Researcher: The site on this NADP-dependent oxidoreductase domain-containing protein from Penicillium mixes greasy side chains with exposed loop backbone and a few charges. How does a minibinder cover the grease and still satisfy the polar groups?

The target is: MMKYVQLGTSGLRIAPVGVGCMSFGNPEGRFKWAIPEEEALPILNHCYDSGLNFYDTANAYSNGQSEEILGKAIKKYGWRRENIVIATKLWAPVGRDLEEPLAMNEEQRDNSGYLNQYGLSRKHTFDSIDASLKRLDLPYVDLLQIHRFDPQHQ

The starting binder is: GREAFLREGRRRVRKILERQGDLEDEENAELTRRFLQVQLQNALMEMMMSHDRVIFDDELMDKSMEVIREVMDEVLGSQ

In silico complex, binder last:
């Protein structure tokens, strides 16, 4: 029997174990042990059927494919949207194909097609939200987080 | 270095399994084990992103997966 708890002070009720979606994506990309869609979908549905309702992804995970896979699970298995809490993150540039723009510095990003596509400008924030909603195939998410990656300051 | 990363990784992976291993489902034991492996992979991937001094090539990724498999066998039992 699942005992749901409050997420901080938000009023949202979630299972005590969340489902991280970082590994769902493309094994041809940066992480060769990423779990492709075909394997990820039954795992995700098992989580839902077990009462896990907090799903945590980010736009940068597998260059958007983590969000796409989560959205496909929701639709394929007919999950009840009101029962689940979908969280995603923004800040990072979302790479095209197999590119890794997080490995670039700002000058490299600006000159290789990622200008205005990272950080927290109003422009990038709105563009990121719109893109995440399209990848997730959802009209809204429940939680939006800042996903800071800044190797130049480390 | 790389050995320190793997030692910390082993410690973190074991701690996660000891807390989450109670998600038993006899009818779906394989899918439960796969989910737990996903949780462990996520934890090590987060560590990789926070260790900007360590180069994460294929060898370190393979060793990290080996750590996950070893700890899962130790805590949950083989196969």
């Amino acid at each position: 029997m699942m005992k749901y708890v409050q997420l901080g002070t938000s009023g949202l009720r979630i299972a005590p174990v969340g489902v991280g979606c970082m590994s769902f994506g493309n094994p041809e990309g940066r992480f060769k042990w990423a779990i492709p869609e075909e394997e990820a979908l039954p795992i995700l549905n098992h989580c839902y059927d077990s009462g896990l309702n907090f799903y945590d992804t980010a736009n940068a995970y597998s260059n958007g494919q983590s969000e796409e896979i989560l959205g496909k699970a929701i639709k394929k298995y007919g999950w009840r949207r009101e029962n689940i809490v979908i969280a995603t993150k923004l800040w990072a540039p979302v790479g095209r194909d197999l590119e890794e723009p997080l490995a670039m510095n700002e000058e490299q990003r600006d000159n290789s097609g990622y200008l205005n596509q990272y950080g927290l400008s109003r422009k990038h924030t709105f563009d990121s939200i719109d893109a995440s909603l399209k990848r997730l195939d959802l009209p809204y998410v429940d939680l939006l987080q800042i996903h800071r990656f800044d190797p130049q300051h480390q | 270095g790389r050995e320190a990363f793997l030692r910390e990784g082993r410690r973190r992976v074991r701690k996660i399994l000891e807390r989450q291993g109670d998600l038993e489902d006899e009818e779906n034991a394989e899918l439960t084990r796969r989910f737990l492996q996903v949780q462990l992979q996520n934890a090590l991937m987060e560590m990789m992103m926070s260790h900007d001094r360590v180069i994460f090539d294929d060898e370190l990724m393979d060793k990290s997966m080996e750590v996950i498999r070893e700890v899962m066998d130790e805590v949950l039992g083989s196969q």

Modeller: Mainly with its second helix, which runs from a target helix bearing Ile43 and His46 to loops bearing Met22, Phe31 and Trp33. All structures and binding effects here come from computer models, not measurements.

Researcher: What does the candidate with L31T and M45F do?

Modeller: It is expected to be a much weaker binder. In the second helix, Thr31 keeps the target's His46 but loses Pro42 and Ile43. Phe45 keeps Met22 but loses Ser23, Phe31 and Trp33. Both patches thin out, so either substitution could be responsible.

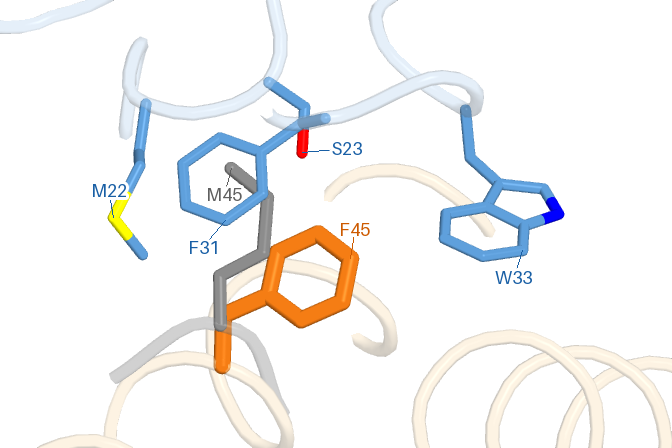
M45F beside the target's Met22, Ser23, Phe31 and Trp33, with the old side chain gray, the new one orange and target residues blue. In every panel, a dashed line is a polar contact in that particular model; a bond that most other predictions lack is treated as absent in the text.

Researcher: And M49R?

Modeller: That is expected to hurt badly. Met49, late in the second helix, lies against the target's Met22 and Phe149. Arginine gives up both and lands near the target's Lys89, so charge repulsion in this pose is a plausible cause.

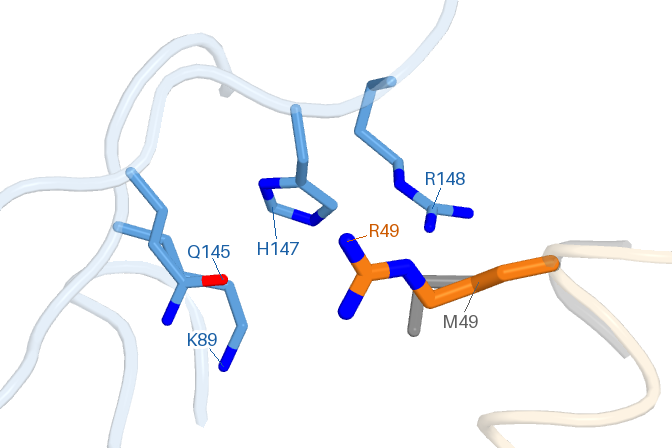
M49R, with the old binder overlaid on the new pose, near the target's Lys89, Gln145, His147 and Arg148.

Researcher: What about L40A?

Modeller: It is expected to help, and this candidate becomes the template. Neither leucine nor alanine at this second-helix position touches the target consistently, so the contacts leave the gain unexplained.

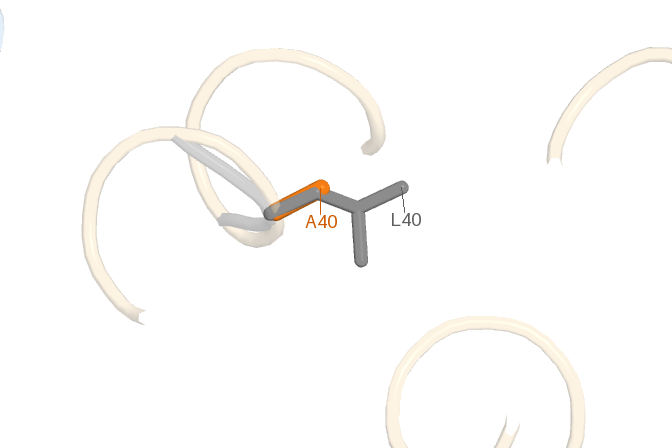
L40A, with no target residue near enough to draw.

Researcher: L31Y with Q39E?

Modeller: A far weaker binder is expected. Tyr31 keeps leucine's partners, but Glu39 hydrogen-bonds only to the target's Gly20 backbone, whereas Gln39 also reaches Gly18. An amide can donate hydrogen bonds and a carboxylate cannot, which may matter. Tyrosine's bulk could also contribute, since the binder's Phe35 loses the target's Ile43.

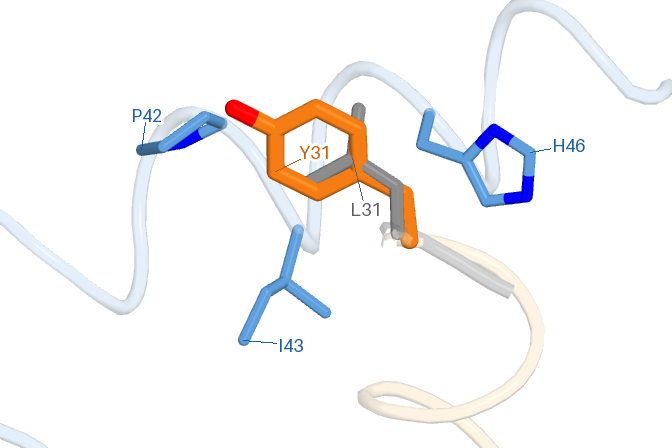
L31Y beside the target's Pro42, Ile43 and His46.

Researcher: How about R34H with E46D?

Modeller: The pair is expected to hurt severely. In the second helix, His34 still meets the target's Ile43, and Asp46 grazes Met22 as glutamate does. The contacts offer no explanation, though both replacements generally favor helices less.

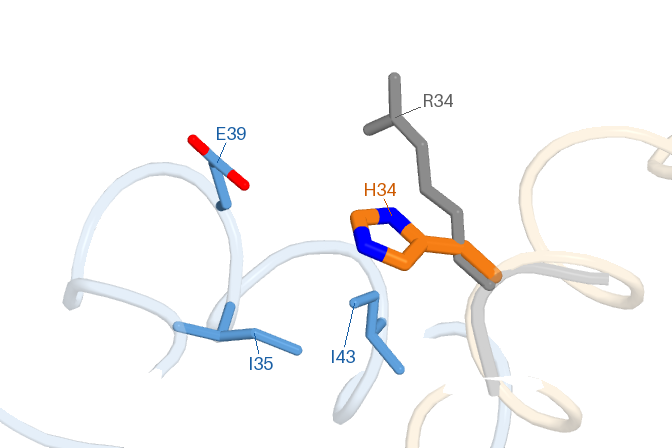
R34H with the target's Ile35, Glu39 and Ile43.

Researcher: E24F together with I55L?

Modeller: This is expected to be a stronger binder, and it becomes the template, retaining Ala40. In the loop after the first helix, Glu24 has no steady partner, while phenylalanine settles against the target's His46, Ser50 and Leu52. Leu55, in the next loop, only brushes Arg30. The ring's new nonpolar contact is the likelier cause, although the substitutions arrive together.

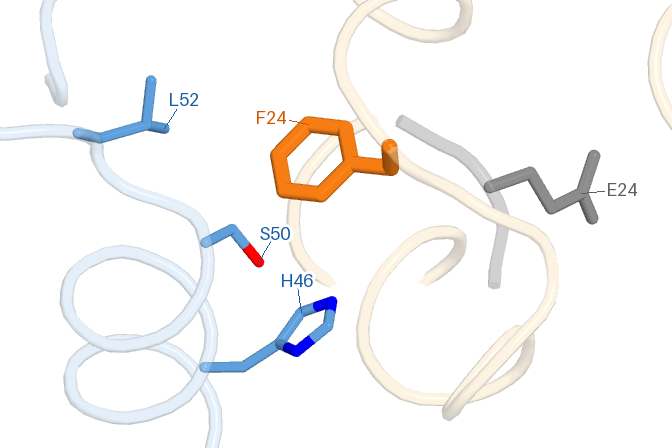
E24F, with the old binder overlaid on the new pose, beside the target's His46, Ser50 and Leu52.

Researcher: What does Q20E do?

Modeller: Little change is expected, so the template stays. Both side chains rest on the target's Val17 from the first helix, probably through the carbon stem they share.

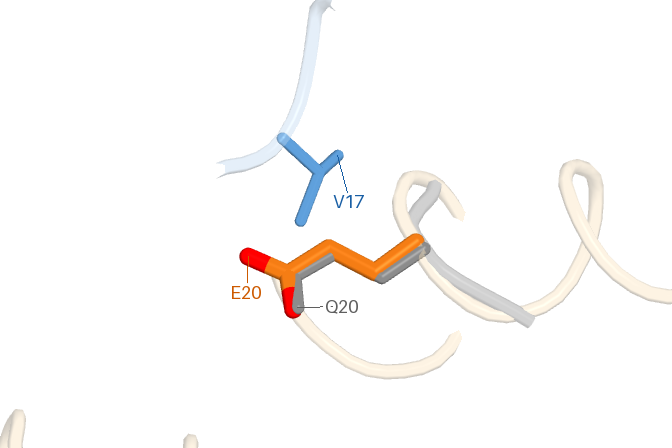
Q20E next to the target's Val17.

Researcher: And M45V with M49R?

Modeller: Predicted binding is about level with the template. Val45 keeps the target's Met22 and Phe31 and adds Trp33. Arg49 leaves Met22 for Gln154, with no close approach to Lys89 this time. Arginine's cost seems to depend on its surroundings, but the template has also changed, so valine cannot be credited with a rescue.

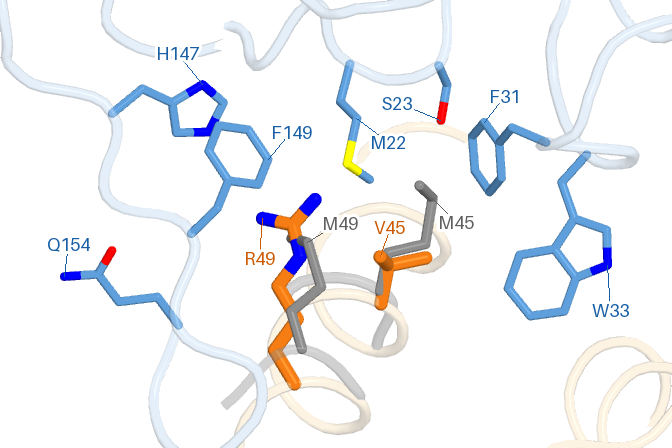
M45V and M49R among the target's Met22, Ser23, Phe31, Trp33, His147, Phe149 and Gln154.

Researcher: What if M45V comes with D52P?

Modeller: That combination is expected to hurt. Val45 has the same partners as before, and Pro52 gives a previously free loop position a contact with the target's Gln154. However, the binder's Met49 loses Met22 and its Asp58 loses Trp33. Proline may reshape the loop, though its effect is not isolated.

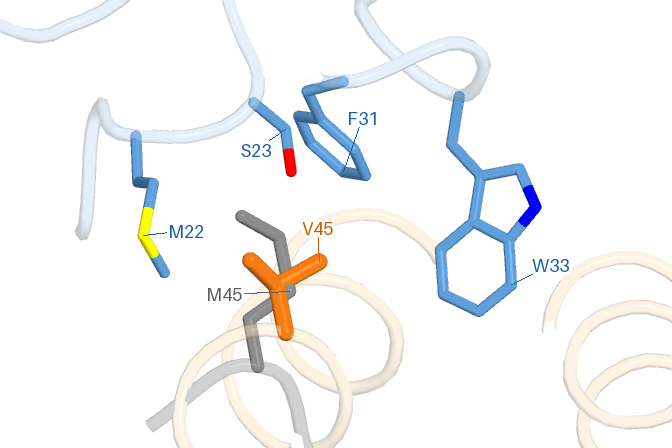
M45V with the target's Met22, Ser23, Phe31 and Trp33.

Researcher: E18R?

Modeller: It is expected to make no real difference. This first-helix position has no lasting target contact with either charge, which probably explains the tolerance.

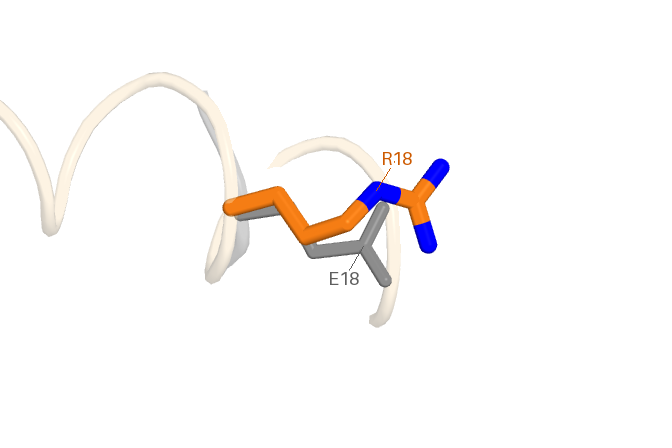
E18R, with no target residue within drawing range.

Researcher: Q20E combined with L23Q?

Modeller: Binding is expected to hold steady. Both first-helix positions still lean on the target's Val17, suggesting that this edge accepts polar side chains with carbon stems.

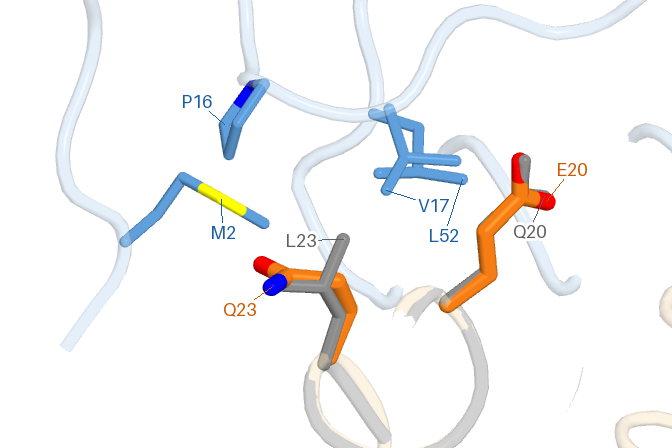
L23Q and Q20E near the target's Met2, Pro16, Val17 and Leu52.

Researcher: How do D52E and D62S fare?

Modeller: They are expected neither to help nor to hurt. Glu52 only skims the target's Gln152. In the third helix, Ser62 gives up aspartate's salt bridge to Lys32 and hydrogen bond to Trp33. Those bonds appear dispensable, perhaps because water competes for them.

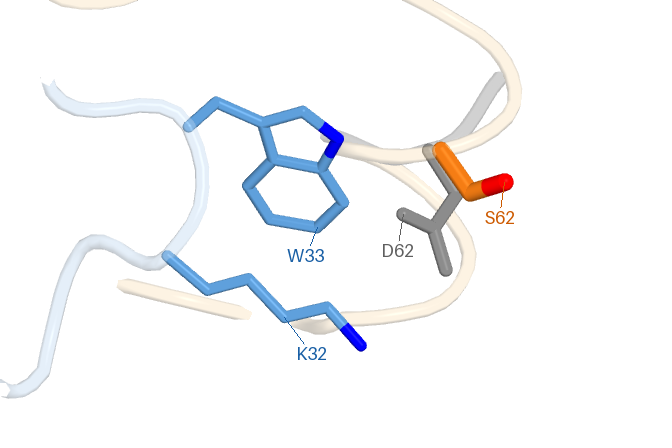
D62S beside the target's Lys32 and Trp33.

Researcher: V38F with M61I?

Modeller: Expect a much weaker binder. In the second helix, Phe38 keeps valine's partners, the target's Phe24 and Ile35, and adds Gly20, Cys21 and Ser23. Yet the binder's Gln41 loses its hydrogen bond to Ser23, which may reflect crowding. In the third helix, Ile61 keeps Trp33 but drops methionine's contact with Phe31, another possible cause.

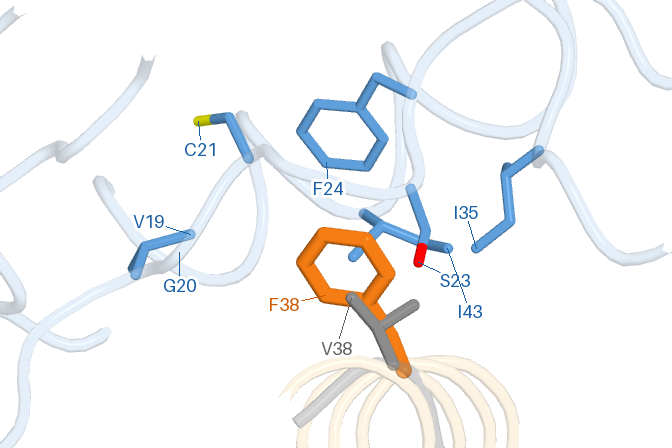
V38F among the target's Val19, Gly20, Cys21, Ser23, Phe24, Ile35 and Ile43.

Researcher: D57Q and D62Y?

Modeller: The expected effect is neutral. Loop position 57 stays clear of the target, while Tyr62 trades aspartate's bonds to Lys32 and Trp33 for packing against Trp33. Again, position 62 looks permissive.

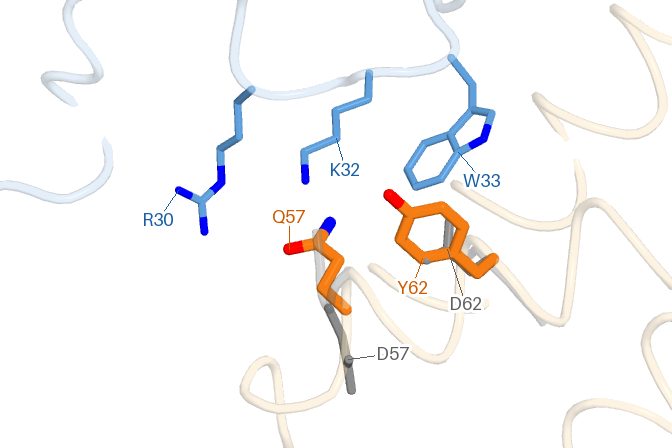
D62Y and D57Q with the target's Arg30, Lys32 and Trp33.

Researcher: What about F24Y with D57E?

Modeller: A weaker binder is expected. Tyr24 fails to hold the target's His46, Ser50 and Leu52 as phenylalanine does, and Glu57, like aspartate, makes no steady contact. The added hydroxyl may be awkward to bury there.

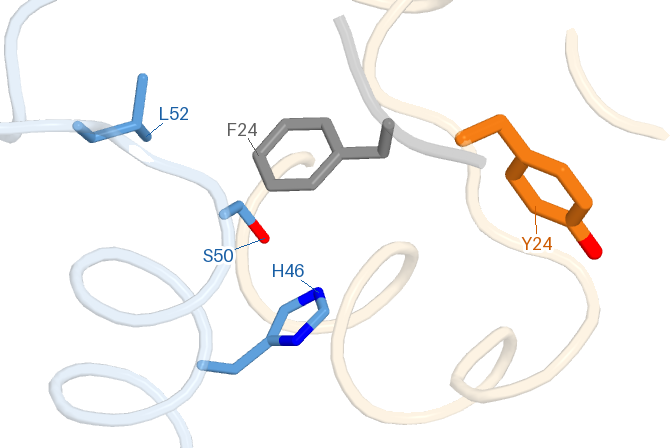
F24Y near the target's His46, Ser50 and Leu52.

Researcher: And L23M with F24Y?

Modeller: These are also expected to hurt. Met23 keeps the target's Val17 and adds Leu52, but Tyr24 again disengages. The same loss with different companion substitutions points to tyrosine as the likely cause.

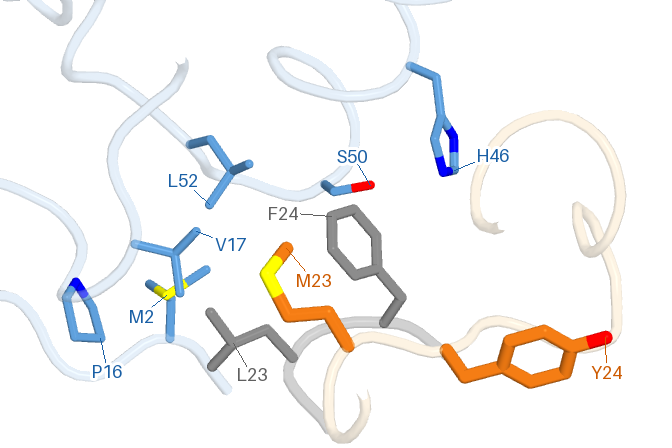
L23M and F24Y with the target's Met2, Pro16, Val17, His46, Ser50 and Leu52.

Researcher: Which design comes out best?

Modeller: The template carrying E24F, L40A and I55L. Its modelled interface is confident, and it is expected to be a far stronger binder than the starting design.

Its sequence is: GREAFLREGRRRVRKILERQGDLFDEENAELTRRFLQVQAQNALMEMMMSHDRVLFDDELMDKSMEVIREVMDEVLGSQ

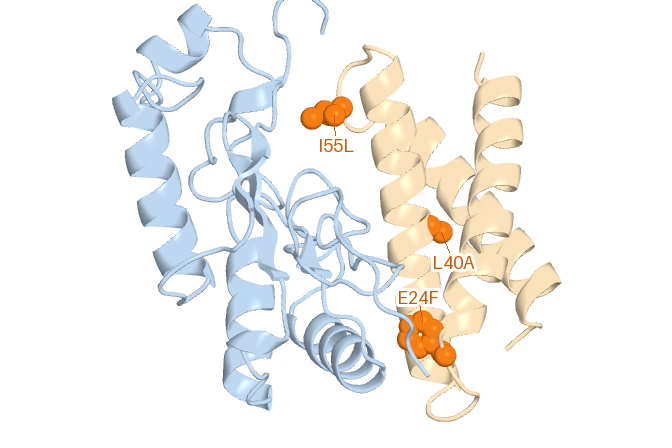
The final complex, with the target pale blue, the binder pale orange and side chains that differ from the start as orange spheres.

Researcher: So what does this target want from a binder?

Modeller: The predictions favor nonpolar cover on either side of a polar center. On one side, the binder's Phe24, Leu31 and Phe35 cover the target's Ile43, His46 and Leu52. On the other, its Met45, Met49, Met61 and Met65 cover Met22, Phe31 and Trp33. Between them, a compact Val38 sits by the amides of Gln39, Gln41 and Asn42, which hydrogen-bond to the target's loop from Gly18 to Ser23. Some of these roles rest on modelled contacts alone.

Alanine is favored over leucine at binder position 40, while positions 18, 20, 23 and 62 look tolerant. The predictions argue against tyrosine at 24 and a positive charge near the target's Lys89. Shown only in pairs, and so less certain, are the warnings against threonine or tyrosine at 31, rings at 38 or 45, glutamate at 39, histidine at 34, aspartate at 46, proline at 52 and isoleucine at 61.